# Sidechain substitutions in a nanobody against an EthD domain protein

The surface this nanobody covers combines helices, beta strands and loops, offering hydrophobic side chains alongside backbone groups that can hydrogen-bond. It belongs to an EthD domain-containing protein from Leotiomycetes.

Target sequence: MAPPGLLWVNSKITSPQVSKDSFNKWYNQVHIPDIFASQGIESACRYKSTNPSADHPYLALYHIKDLDFLISAEFQAIPRTSTDYFPGPTHLCFDYAHFTSRIYEHIDTYEPDPVVSAAQRILISLL

Starting nanobody: QVQLVESGGGLVQPGRSLRLSCAASGYTLDVFLIAWYRQAPGKQRELVASIFNEVITKYADSVKGRFTISRDNGKNTVYLQMNSLKPEDTAVYYCNVGNLDYWGQGTQVTVSS

Structure prediction before any mutation:
């Protein structure tokens, strides 16, 4: 079993056919829910760079339960198309945006309120 | 569209090594699962190795310790280093982008005396 970790994904829009608003609606309302449906992640957060000159201004962070998820059939099955948000003929997000990634293994977590930690939530649920 | 071109196959003697390359055009590969499959005559295509990004890898049991999958940062290319080759490694080797179900044309590897 691989350790838990972080999938770090930068992105930028590469086509004028997809607006910033449309791309972010797809990401937030379709893509992240699809990733959660695969059941391989604990959380997802999205950020935008404060640097107006950033080459890849959008960031998604995914906390992965088990890093072997990234080579799993469940990860592969996550949809990468959307007819509502990406023009044809493919409707493929990769035709309209560029993505890069980094992977980090979890080392430690600091939580000043231990009631909200994953370990503390398991203990509390047994009470 | 993604185009995948395999290269590096050939005829080699048992115990020797080959390095296969899978070059992609159209997309950067670092957010895709990339895999090598092989198919011997009369057999089903089987997974040999897969890689996500540069670090998350999986191997078929028959090739563990002999084969290494890797990715070159800047060349958009995935490699399969095949060491200690055996006659049973004889097959056409295919590169695959699993997320998109794209396949290369294949490269023949023949291991025989």

All structures and binding outcomes here are computed, and none has been measured. Numbering is sequential along each chain, not by an antibody scheme.

## Leucine 100 to proline

Predicted binding improves after changing leucine 100 to proline in CDR3. Both side chains rest against target Leu92 and Phe94, but neighbouring binder Asn99 now hydrogen-bonds to the backbone of target Gln76 and Ile78. Proline restricts backbone motion, so it may hold the loop in a shape that suits those bonds. The substitution is kept.

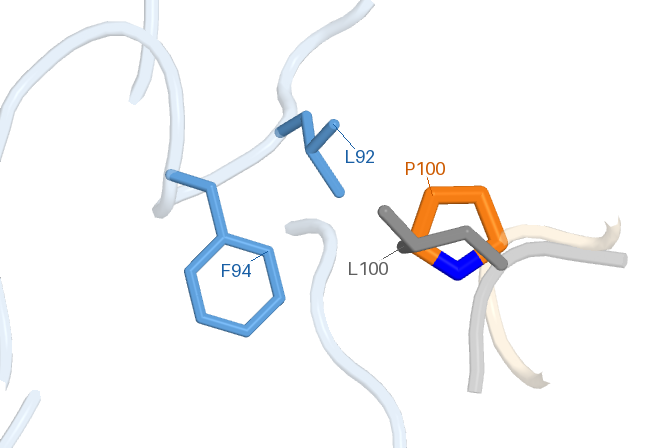
Leucine 100 to proline, with the old side chain gray, the new one orange, and target Leu92 and Phe94 blue. These views use one predicted model apiece and draw its polar contacts as dashes; some don't hold up in repeat predictions, and the text doesn't count them.

## Phenylalanine 52 to aspartate

The computed change in binding for phenylalanine 52 to aspartate is a large decrease. In the running best, this CDR2 ring sits among target Leu7, Leu70, Phe75 and Ile103. The mutant cannot be placed reliably, so its contacts are unknown, but burying a charge there would probably be costly. Phenylalanine stays.

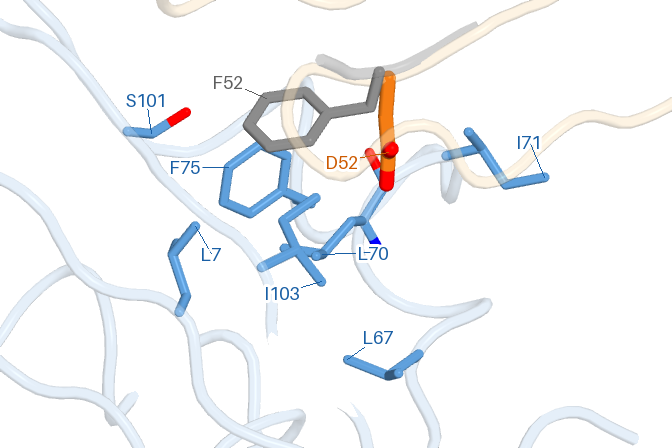
Phenylalanine 52 to aspartate, laid onto the earlier pose near target Leu7, Leu70, Phe75 and Ile103.

## Phenylalanine 52 to glutamine

Here phenylalanine 52 to glutamine sharply lowers expected binding. Again no dependable pose emerges. Glutamine is neutral, which suggests that the trouble goes beyond charge and that this patch needs a large nonpolar partner. The running best is unchanged.

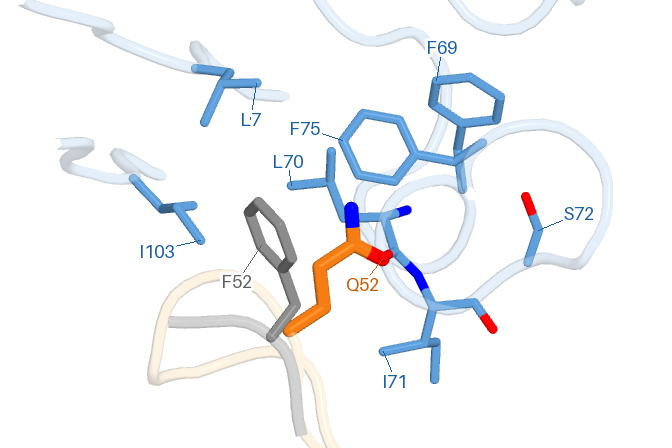
Phenylalanine 52 to glutamine, laid onto the earlier pose near target Leu70, Ile71, Phe75 and Ile103.

## Glycine 98 to serine

Modelled binding improves after changing glycine 98 to serine in CDR3. Glycine's backbone hydrogen bond to target Gln76 goes, and serine only grazes target Arg80. However, the backbones of binder Val31 and Asn99 both gain hydrogen bonds to that arginine. The benefit may therefore be indirect, with a less flexible residue settling the loops. Serine joins Pro100 in the running best.

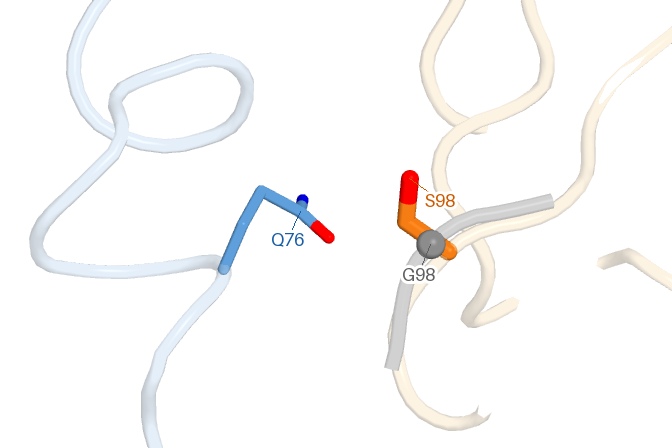
Glycine 98 to serine beside target Gln76.

## Aspartate 30 to asparagine

For aspartate 30 to asparagine, the prediction is a decrease in binding. This CDR1 position keeps its hydrogen bonds with target Ser101 but stops packing against that residue and target Thr100. Both backbone bonds to target Arg80 also disappear. The two side chains are similar in size, so charge or hydrogen-bonding pattern may matter. Aspartate is retained.

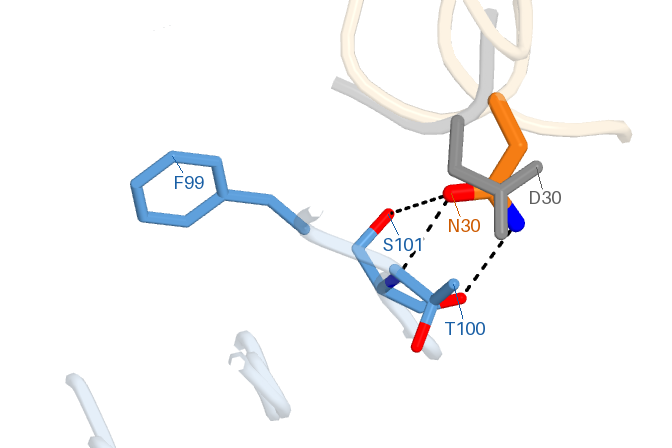
Aspartate 30 to asparagine beside target Phe99, Thr100 and Ser101.

## Lysine 58 to isoleucine

Changing lysine 58 to isoleucine lowers computed binding. Either CDR2 side chain touches target Ile71, and nothing else shifts, so the contacts do not explain the drop. Lysine stays.

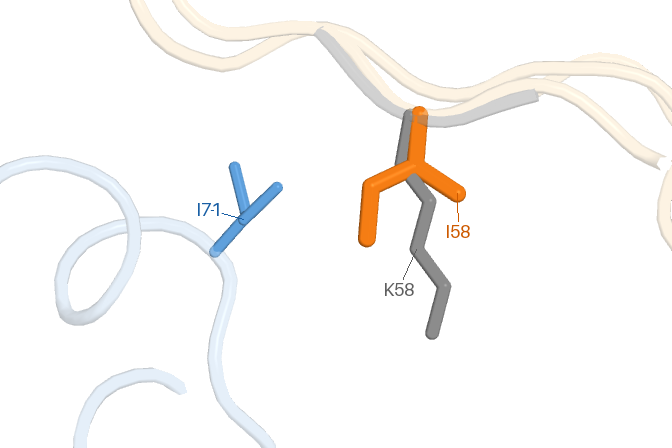
Lysine 58 to isoleucine beside target Ile71.

## Asparagine 99 to tyrosine

Predicted binding deteriorates greatly after changing asparagine 99 to tyrosine. The CDR3 asparagine bonds to the backbone of target Gln76 and Ile78, while its own backbone bonds to target Arg80. Tyrosine still leans on the arginine but makes none of these bonds. A compact amide can donate and accept hydrogen bonds at short reach, which the bulky ring apparently cannot mimic. The mutant is dropped.

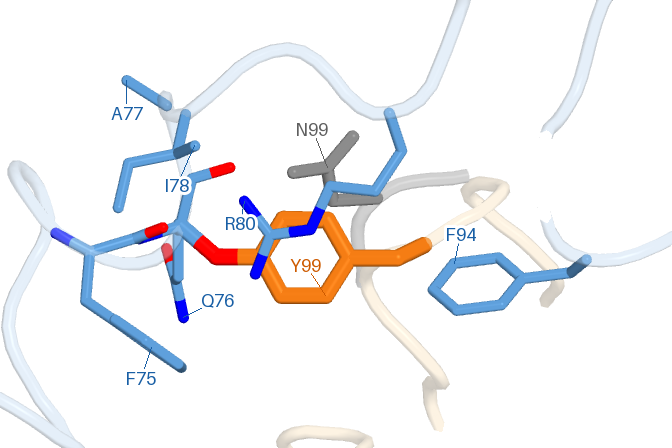
Asparagine 99 to tyrosine near target Gln76, Ile78 and Arg80.

## Phenylalanine 32 to glycine

The modelled effect of phenylalanine 32 to glycine is a large decrease in binding. Removing this CDR1 ring ends its contact with target Phe94. Binder Tyr27 also loses target Leu92 and Asp95, and binder Thr28 loses its hydrogen bond to target His98. The ring probably braces its own loop as well as touching the target, and it is retained.

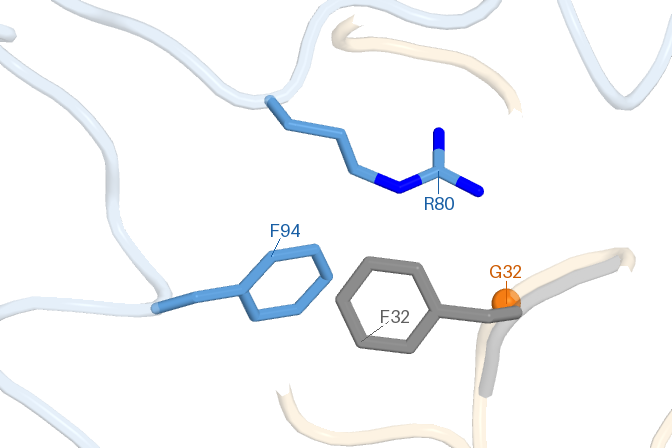
Phenylalanine 32 to glycine near target Arg80 and Phe94.

## Phenylalanine 52 to tyrosine

Here phenylalanine 52 to tyrosine lowers predicted binding. The ring still meets target Leu70, Phe75 and Ile103, but the binder's two backbone bonds to target Arg80 are lost. Keeping a ring costs less than aspartate or glutamine does, yet the added hydroxyl may fit this nonpolar patch poorly and nudge the binder. Phenylalanine remains.

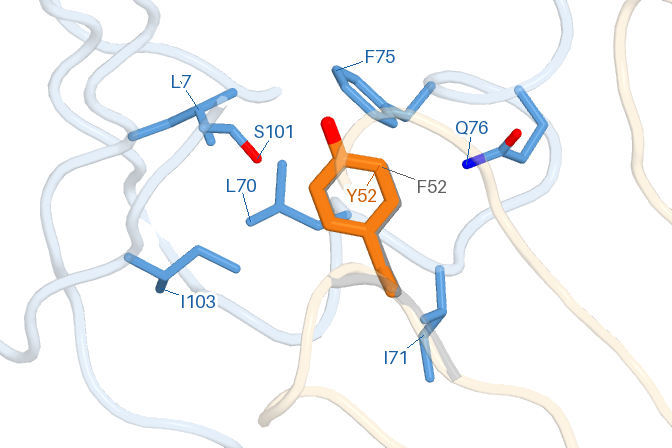
Phenylalanine 52 to tyrosine among target Leu70, Phe75 and Ile103.

## Leucine 33 to isoleucine

Expected binding improves after changing leucine 33 to isoleucine in CDR1. Isoleucine keeps the contacts with target Ile71 and Gln76 and adds target Phe75. Binder Phe52 regains target Leu7, and binder Ser98 now hydrogen-bonds to target Gln76. Branching closer to the backbone seems to give a snugger fit at the same size. It is carried forward with Ser98 and Pro100.

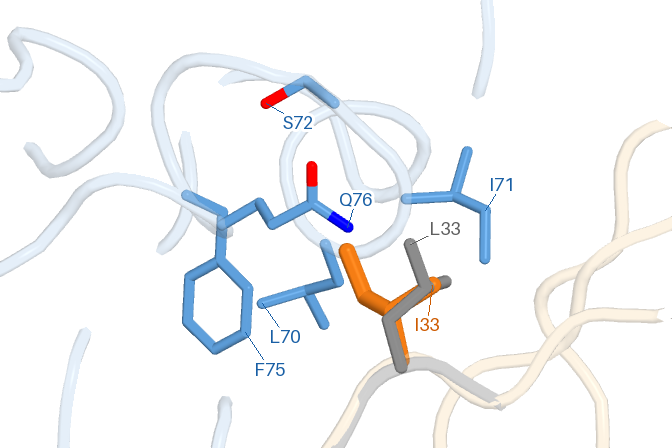
Leucine 33 to isoleucine near target Ile71, Phe75 and Gln76.

## Lysine 58 to asparagine

The computed change for lysine 58 to asparagine is a decrease in binding. Contact with target Ile71 persists, so the contacts again offer no explanation. Both replacements remove lysine's length and positive charge, either of which could matter. The running best stands.

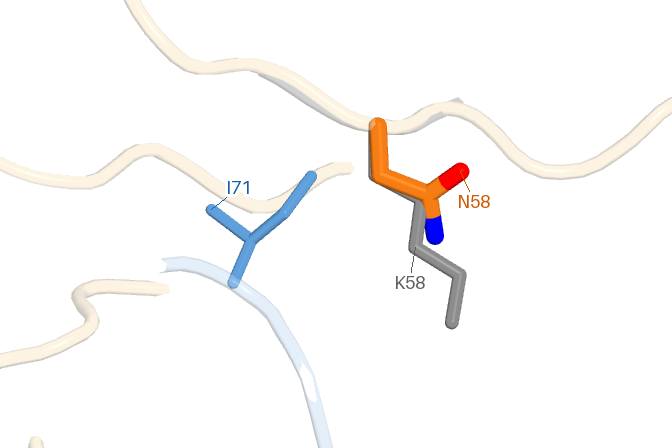
Lysine 58 to asparagine beside target Ile71.

## Asparagine 99 to tyrosine, with binder Ile33 present

In this background, asparagine 99 to tyrosine greatly lowers modelled binding. The ring lies against target Pro79 and Arg80, but the hydrogen bonds to target Gln76, Ile78 and Arg80 vanish again. Extra packing appears to be a poor trade for them, and asparagine stays.

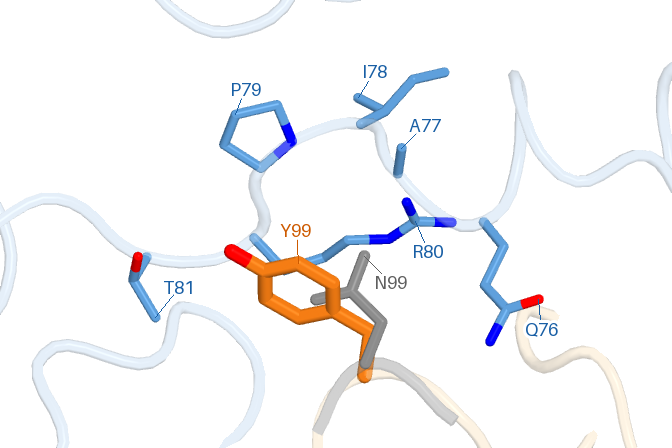
Asparagine 99 to tyrosine near target Gln76, Ile78, Pro79 and Arg80.

## Phenylalanine 32 to serine

Predicted binding deteriorates after changing phenylalanine 32 to serine. The small side chain only brushes target Phe94, and binder Tyr27 again loses target Leu92 and Asp95. The resemblance to the glycine mutant supports a bracing role for the ring, which is kept.

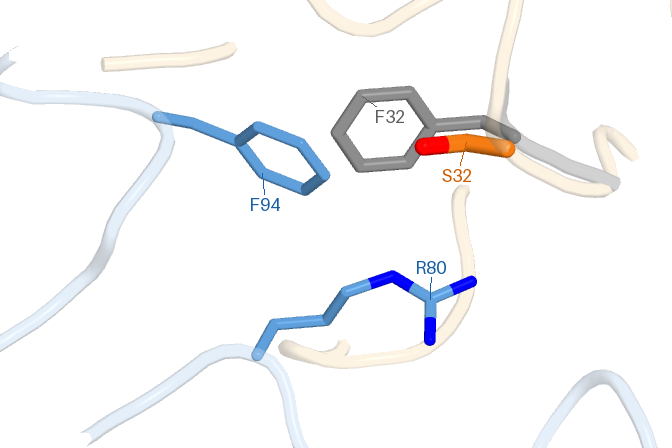
Phenylalanine 32 to serine near target Arg80 and Phe94.

## Proline 100 to tryptophan

For proline 100 to tryptophan, the expected result is a large decrease in binding. Despite its size, tryptophan hardly engages target Leu92 and Phe94, where proline sits closely. Hydrogen bonds from binder Val31, Ser98 and Asn99 to target Arg80, Gln76 and Ile78, respectively, are lost. The bulk probably disturbs CDR3, and proline stays.

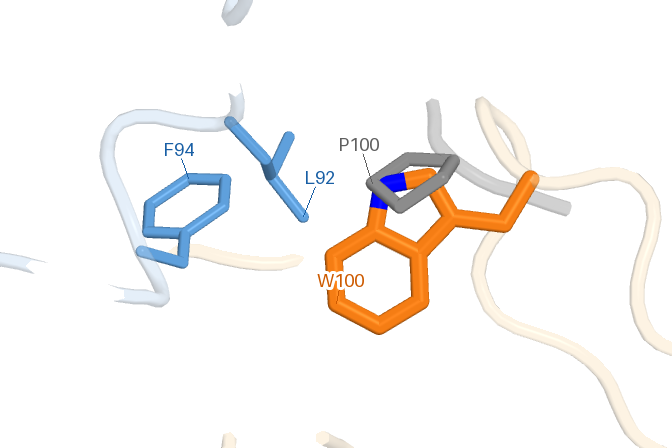
Proline 100 to tryptophan beside target Leu92 and Phe94.

## Isoleucine 33 to arginine

Here isoleucine 33 to arginine sharply lowers computed binding. Arginine adds a hydrogen bond to target Gln76 but gives up target Phe75, while binder Val31 and Asn99 each lose an interaction with target Arg80. A long, charged side chain seems ill suited to this largely hydrophobic spot. Isoleucine is retained.

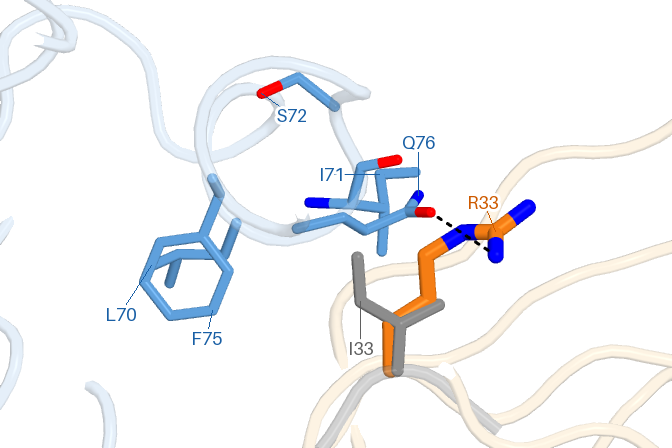
Isoleucine 33 to arginine near target Ile71, Phe75 and Gln76.

## Serine 50 to isoleucine

Modelled binding deteriorates greatly after changing serine 50 to isoleucine in CDR2. Both residues touch target Ile71, but in the mutant, binder Val31 and Asn99 let go of target Arg80. The extra bulk may wedge the surfaces apart enough to break those contacts. Serine stays.

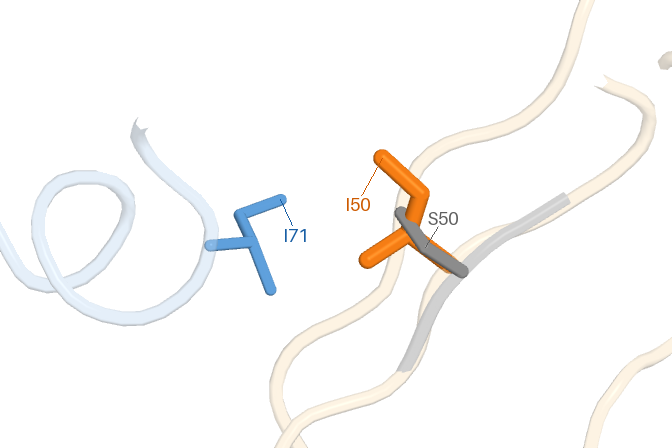
Serine 50 to isoleucine beside target Ile71.

## The resulting nanobody

The best design overall combines leucine 33 to isoleucine, glycine 98 to serine and leucine 100 to proline. It is predicted to bind far better than the starting nanobody, with a confidently modelled interface.

Final sequence: QVQLVESGGGLVQPGRSLRLSCAASGYTLDVFIIAWYRQAPGKQRELVASIFNEVITKYADSVKGRFTISRDNGKNTVYLQMNSLKPEDTAVYYCNVSNPDYWGQGTQVTVSS

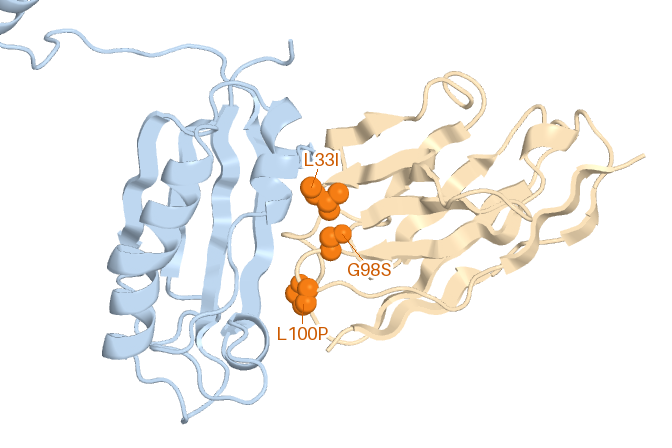
The whole final complex, with the target pale blue, the binder pale orange and the side chains that differ from the start as orange spheres.

## What this target wants from a binder

The predictions favor closely fitted nonpolar side chains against target Leu70, Ile71, Phe75 and Ile103: phenylalanine at binder position 52 and isoleucine at 33, with a small serine at 50. Around target Phe94, they favor an aromatic ring at binder position 32 and a compact proline at 100.

Among the polar contacts, they favor binder Asn99 against the target backbone, with Ser98 next to it and Asp30 beside target Ser101. Binder Lys58 is also preferred, for reasons the contacts leave open. The backbone bonds to target Arg80 look worth protecting, since many poorer mutants lose at least one.

On this evidence, avoid polar groups at binder position 52, arginine at 33, small residues at 32, and added bulk at 50, 99 or 100.